Mutating a minibinder against a Cyanovirin-N domain-containing protein

The target is a Cyanovirin-N domain-containing protein from Erythrobacteraceae: MLFLSVLLAAPLANQAVDSQRYSGDCIYPPELAKRAPETLLLTCQRAEITATSIAFGLAGWDVETRFHGRFDGNRLDLDSVTLTNGRTVAVRGLCQVSYANSRVSTIACTAVSDAEGSLAVNFVRLG

The starting minibinder is: MSPKNKELLKALQDFLGDPDPDKSLDDLEPGEAVTVTSPDGIKAYVYIDKDTGIVFPILYKEN

This is the structural model for those sequences.
Amino acid sequence: MLFLSVLLAAPLANQAVDSQRYSGDCIYPPELAKRAPETLLLTCQRAEITATSIAFGLAGWDVETRFHGRFDGNRLDLDSVTLTNGRTVAVRGLCQVSYANSRVSTIACTAVSDAEGSLAVNFVRLG
Amino acid sequence: MSPKNKELLKALQDFLGDPDPDKSLDDLEPGEAVTVTSPDGIKAYVYIDKDTGIVFPILYKEN
């Protein structure tokens, strides 16, 4: 027995990140649309968190907007967004996941495209 | 300021890099807004809603 082979935990790693879906609403004060008229404020009723992305959709999840990046703790540092039409655009920005009582409470995203504009999300979990 | 607001504002400050030293996101109160500019020209409009206390960060670029 010449080597203790370290079993790669790859099978468990393939299952280590389950997607997490949350019900809620994307909420904005009416004044925000007036103050940021060129920013797209998403409408949503669902959010999903994966190891590398956060997505928002309506109750049926027929279409989605998905923010892609890398997590640093509760912050997703963004590199791209996939829009409801399936196009992926490069962005700079972040999403912050906030917790209350050890549960996801809110998700705030803000992103800017070098060529195309500004996008924001404020998701508040229900239940 | 709530812990959730502090986390979000810190994340925003870290993203912006060396923000304008004359403007601090830590000093914002409900109902206030500020615009700060990163060294690479990305602007952040940050508003704290007076009624809910929710922080709304909006990144944008001016042409």

Nothing here comes from an experiment; all structures and effects on binding are computed.

The first variant carries I42W, Y45Q and Y47D in the binder's second strand. The original side chains touch target Arg92 and Val112, hydrogen-bond to Arg35, and rest on Pro29, respectively. If tested, it should come out far behind the incumbent, the best design so far. Binder Trp42 keeps both partners, while Gln45 loses the hydrogen bond and Asp47 forms a salt bridge with target Arg35. That bridge may be poor compensation for losing two aromatic rings.

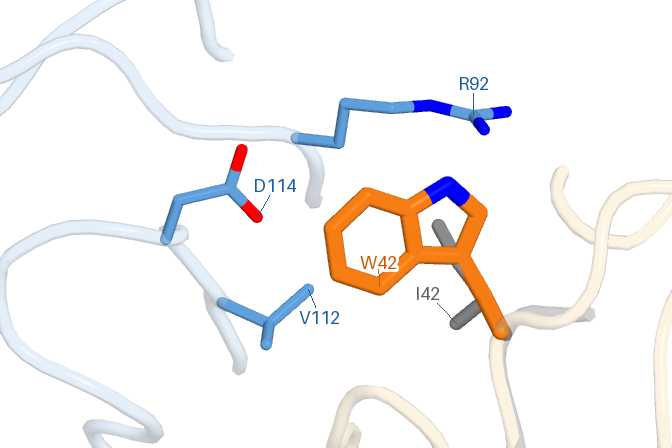
I42W beside target Arg92 and Val112, with the old side chain gray, the new one orange and target residues blue. Throughout, dashed lines are the polar contacts of just the one model drawn; a bond that most other predictions lack is treated as absent in the text.

K4N, K10E and L12W alter the first helix. Binder Lys4 touches target Ser98 and hydrogen-bonds to Ser105; binder Lys10 has no steady partner, and Leu12 grazes target Leu94. Predicted affinity is sharply down. Asn4 bonds to the target's Tyr99 backbone and Trp12 reaches target Leu94 and Thr110, but binder Pro57 loses its backbone hydrogen bond to that threonine. The bulky tryptophan may disturb strand pairing.

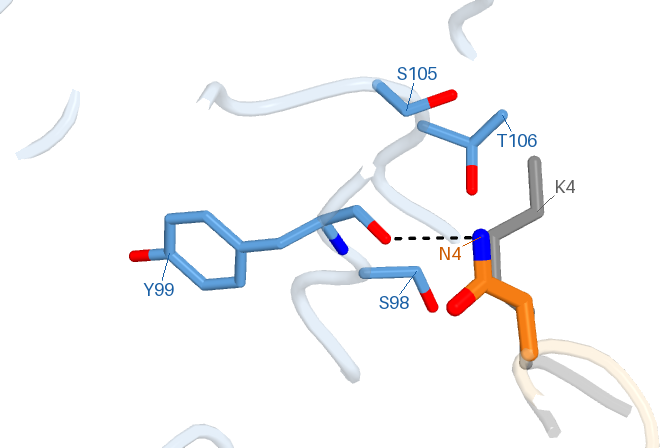
K4N near target Ser98, Tyr99 and Ser105.

K4A, E7Q and D14E replace the same lysine, a glutamate skimming target Gln96 and Ser98, and an aspartate paired with target Arg75. Modelled in complex, this variant seems no different as a binder. Gln7 hydrogen-bonds to the target's Tyr99 backbone, Ala4 bonds through its own backbone to target Ser98, and Glu14 keeps the salt bridge. Reduced packing on target Arg92 and Val112 may offset the gains.

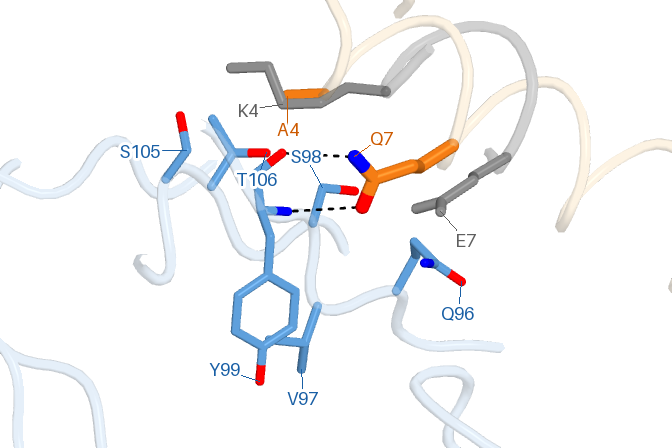
K4A and E7Q near target Ser98 and Tyr99.

Next come F15I, F56K and I58L. Binder Phe15 covers target Arg92, Gly93 and Leu94; Phe56 sits among target Tyr28, Pro29, Leu32 and Asn122; and Ile58 meets target Ala36 and Thr39. In a test, the variant should trail the incumbent badly. No reliable binding arrangement emerges. Losing both rings, with a charge entering a largely nonpolar patch, is a plausible cause.

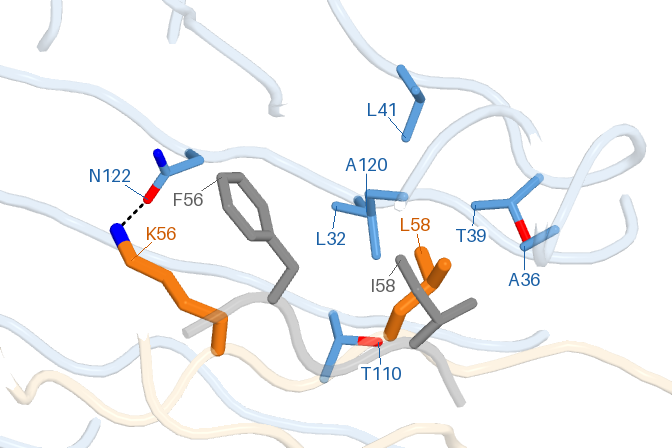
I58L and F56K near target Leu32, Ala36, Thr39 and Asn122.

E7R, L8N and Y60E change binder Leu8, which lies against target Gln96 and Ala108, and two residues with only glancing contacts. Computed affinity falls steeply. Asn8 hydrogen-bonds to target Ser98, but Arg7 and Glu60 find little to hold, and the helix loses its contacts with target Arg75. The leucine's nonpolar bulk probably helps seat the helix.

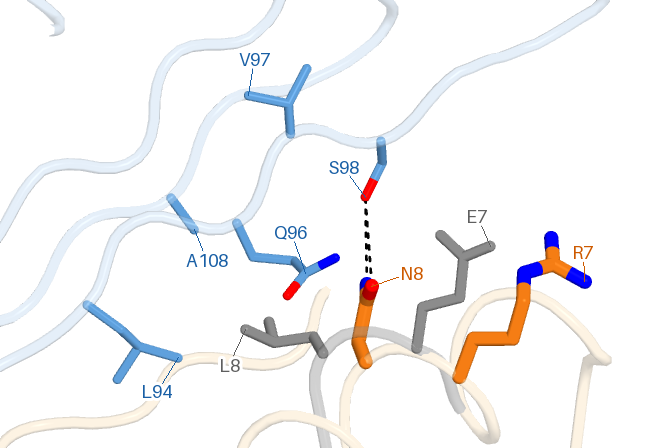
L8N and E7R near target Gln96, Ser98 and Ala108.

A11W, F15K and I58F replace an alanine resting on target Arg75, the ring over target Leu94, and the isoleucine against target Ala36. The modelled variant appears to be a much weaker binder, and its position on the target is uncertain. Crowding from the larger side chains or a charge in place of binder Phe15 could be responsible.

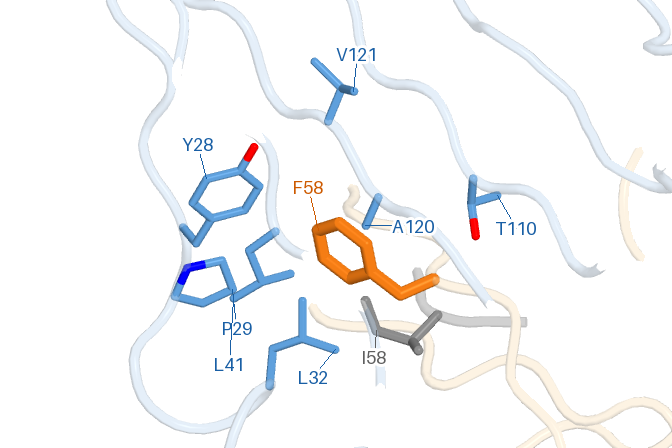
I58F near target Tyr28, Leu32 and Thr110.

F15L, F56Y and L59K alter both interface phenylalanines and binder Leu59, whose side chain touches target Thr110 and Val112 while its backbone bonds to target Thr110 and Ser118. If made, this variant should fall well short of the incumbent. It cannot be placed with confidence. Lysine may suit the leucine's nonpolar site poorly, though the two milder mutations cannot be cleared.

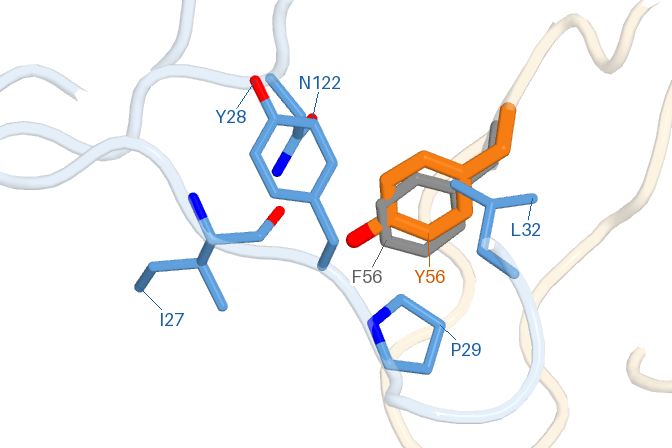
F56Y overlaid on the earlier design's pose, near target Tyr28, Pro29 and Leu32.

K4E, D18P and S38M change the lysine bonded to target Ser105 and two binder residues without steady target contacts. Predicted affinity is flat. Glu4 still touches target Ser98 but drops the hydrogen bond, Pro18 stays clear, and Met38 just brushes target Arg92. The lysine's bond therefore looks dispensable.

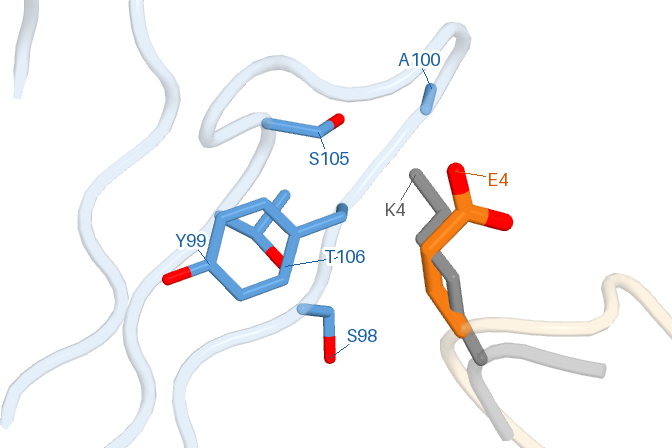
K4E near target Ser98 and Ser105.

E7D, F15A and I42T shorten the lightly engaged glutamate and two nonpolar binder side chains that lean on target Arg92. In the modelled complex, binding seems far weaker. Asp7 only grazes target Gln96, while Thr42 and the Ala15 backbone hydrogen-bond to target Arg92. These polar contacts apparently cannot replace the lost packing.

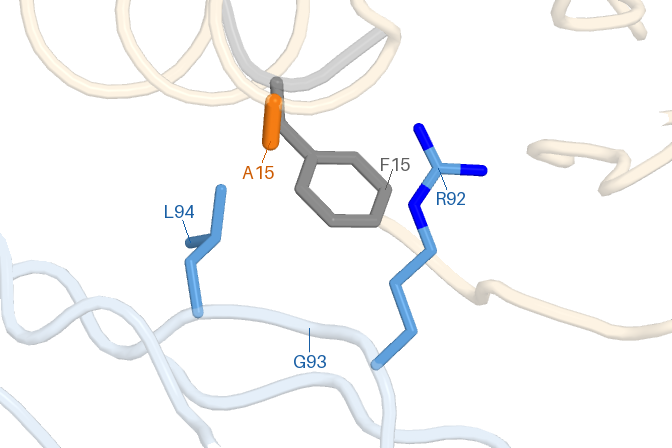
F15A beside target Arg92, Gly93 and Leu94.

K10D, D14K and D40Q rearrange the binder's charges. Lys10 has no target partner, whereas Asp14 and Asp40 form salt bridges with target Arg75 and Arg92, respectively. A test should place this variant behind the incumbent. Both bridges disappear, and Lys14 brings a positive charge near target Arg75, so a poorer charge match is the likely reason.

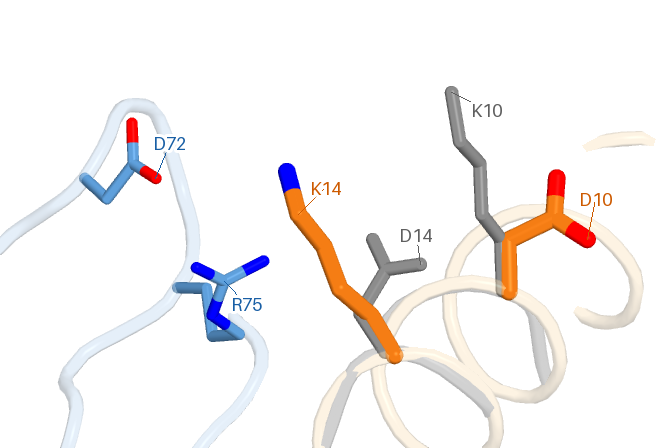
D14K and K10D with target Asp72 and Arg75.

E7V, F15Y and D49S replace the glutamate near target Gln96, the ring over target Gly93, and an aspartate touching target Pro29. Expected affinity is down. Val7 settles against target Gln96, and Tyr15 keeps most of the ring's packing while bonding to the target's Gly93 backbone. However, Ser49 makes scant contact and binder Asp14 loses its salt bridge, which may outweigh those gains.

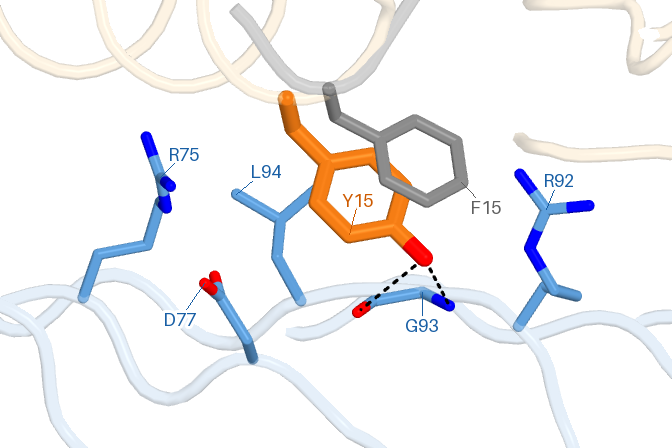
F15Y near target Arg75, Gly93 and Leu94.

F15I, F56N and L59A shrink the binder side chains lying on target Leu94, Leu32 and Val112, respectively. Modelled with the target, the variant looks a far weaker binder. There is no dependable structure to read contacts from, but stripping nonpolar surface from three sites probably leaves too little to hold the complex together.

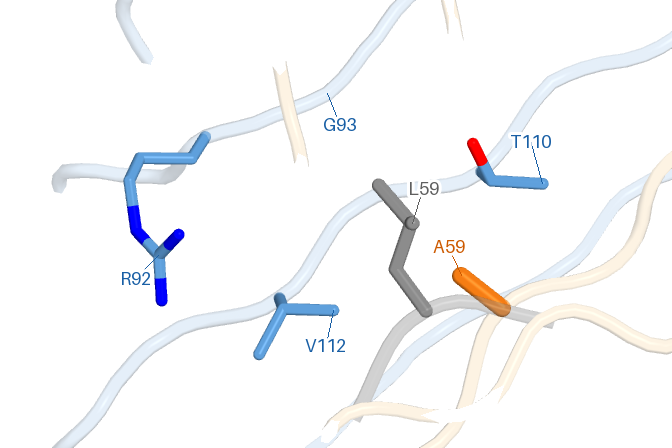
L59A near target Thr110 and Val112.

P3E, K4P and E7Q rework the start of the binder's first helix. Pro3 has no steady contact, Lys4 meets target Ser98 and Ser105, and Glu7 skims target Gln96 and Ser98. If tested, this variant should come out ahead, and it becomes the incumbent. Pro4 rests on target Ala100 and bonds through its backbone to target Ser98, Gln7 bonds to the target's Tyr99 backbone, and Glu3 brushes the surface nearby. Binder Asp14 loses its salt bridge. Since E7Q brought no net gain alongside K4A and D14E, the difference may lie in Glu3 or Pro4, both residue types that suit a helix's first turn.

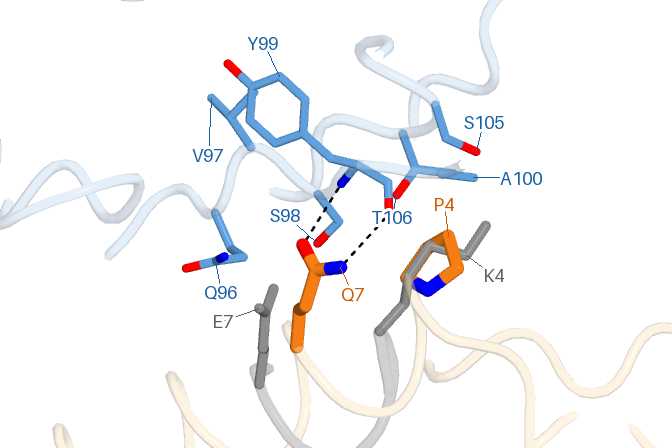
K4P and E7Q near target Ser98, Tyr99 and Ala100.

D22E, A33S and Y45F are made on this new incumbent. Binder Asp22 has no steady contact, Ala33 grazes target Arg35, and Tyr45 touches target Leu32 and Arg35, hydrogen-bonding to the latter. Predicted affinity holds level, so the mutations are not kept. Phe45 still lies against the arginine, and Ser33 now bonds to it. The tyrosine's hydroxyl seems either unnecessary or replaceable.

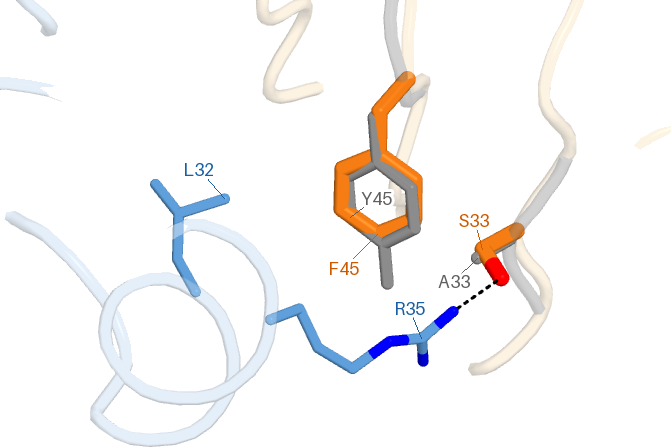
Y45F and A33S near target Leu32 and Arg35.

E3D, A11L and D49L change the glutamate skirting target Ala100, the alanine against target Arg75 and Gln96, and the aspartate on target Pro29. As modelled, the variant seems to bind much more weakly, with no trustworthy placement. Together with the A11W variant, this suggests little room at binder position 11, although neither isolates that mutation.

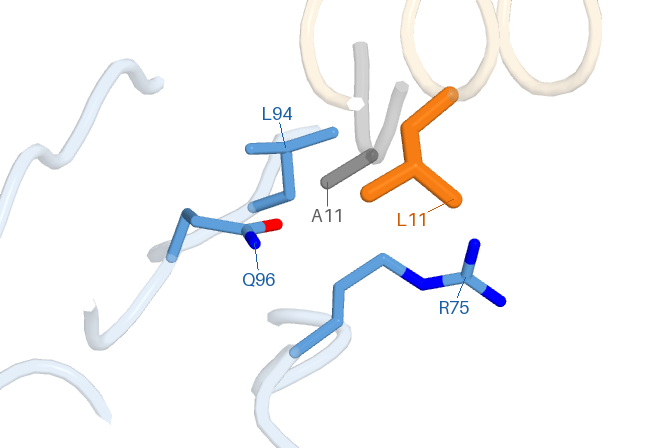
A11L among target Arg75, Leu94 and Gln96.

D40Q, I58Q and L59S replace the aspartate paired with target Arg92, the isoleucine against target Leu32, Ala36 and Thr39, and the leucine on target Thr110 and Val112. Put to a test, the variant should land far behind the incumbent. Its binding geometry is unresolved. Making the third strand more polar while removing a salt bridge probably costs too much.

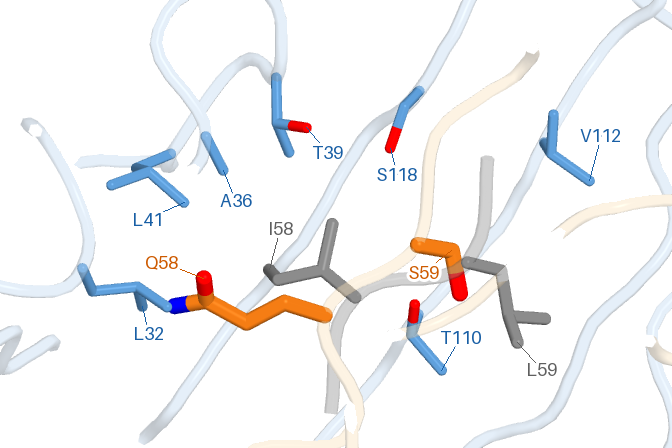
L59S and I58Q overlaid on the earlier design's pose, near target Ala36, Thr110 and Val112.

P19T, Y45F and V55L alter a loop proline without steady target contact, the tyrosine bonded to target Arg35, and a valine just reaching target Asn122. Predicted affinity is up, and this variant becomes the incumbent. Phe45 stays on the arginine, while neither Thr19 nor Leu55 steadily touches the target. Binder Gln7 gains packing on target Tyr99, and binder Lys61 no longer sits near the like-charged target Arg92. The mutated residues' own contacts do not explain the gain, which may be indirect.

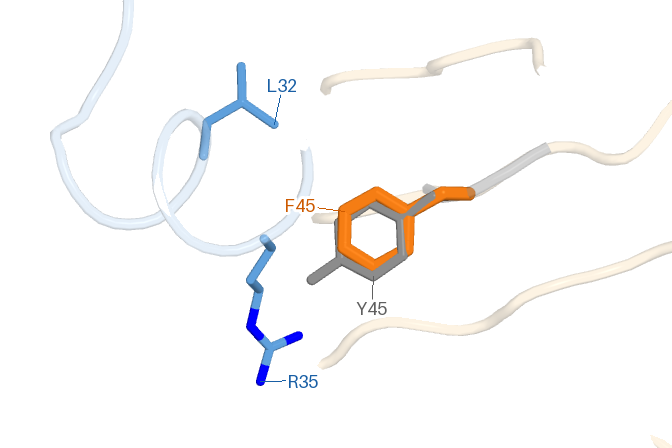
Y45F beside target Leu32 and Arg35.

F45E, Y47V and K61H replace the ring on target Arg35, a tyrosine now touching target Glu31 and Arg35, and a lysine that rests on target Val112 and pairs with Asp114. Modelled in complex, this variant is seemingly a much weaker binder. Glu45 forms a salt bridge with target Arg35, Val47 touches that same arginine, and His61 hydrogen-bonds to target Asp114. As in the first variant, a new charge pair appears unable to make up for the missing rings.

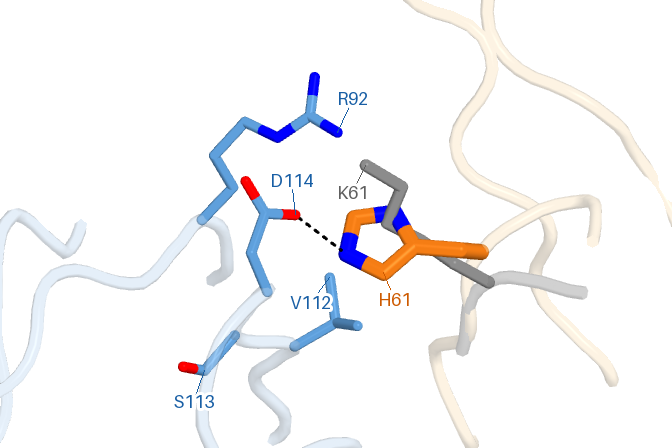
K61H near target Val112, Ser113 and Asp114.

The best design overall carries P3E, K4P, E7Q, P19T, Y45F and V55L, and is predicted to bind better than the starting design: MSEPNKQLLKALQDFLGDTDPDKSLDDLEPGEAVTVTSPDGIKAFVYIDKDTGILFPILYKEN

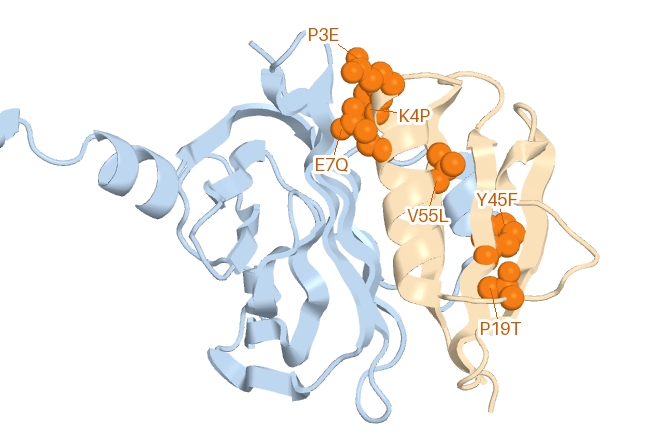
The final complex, with the target pale blue, the binder pale orange and the mutated side chains as orange spheres.

The predictions favor a binder whose third strand keeps its backbone hydrogen bonds, from Pro57 and Leu59, to target Thr110 and Ser118. They also favor large nonpolar side chains: Phe56 against target Tyr28, Pro29 and Leu32, Ile58 against target Ala36 and Thr39, Leu59 on target Val112, and the helix's Phe15 over target Gly93 and Leu94. Aromatic rings at binder positions 45 and 47 appear to suit target Arg35, while binder Asp40 and Lys61 complement target Arg92 and Asp114.

Along the binder's first helix, the favored pattern is proline at position 4 by target Ala100, glutamine at 7 to reach the target's Tyr99 backbone, leucine at 8 and a small residue at 11. The predictions discourage extra bulk at binder positions 11 and 12, positive charge facing target Arg75, and trading nonpolar packing for new hydrogen bonds or salt bridges. Because the mutations came in groups, each preference at a single position remains an inference.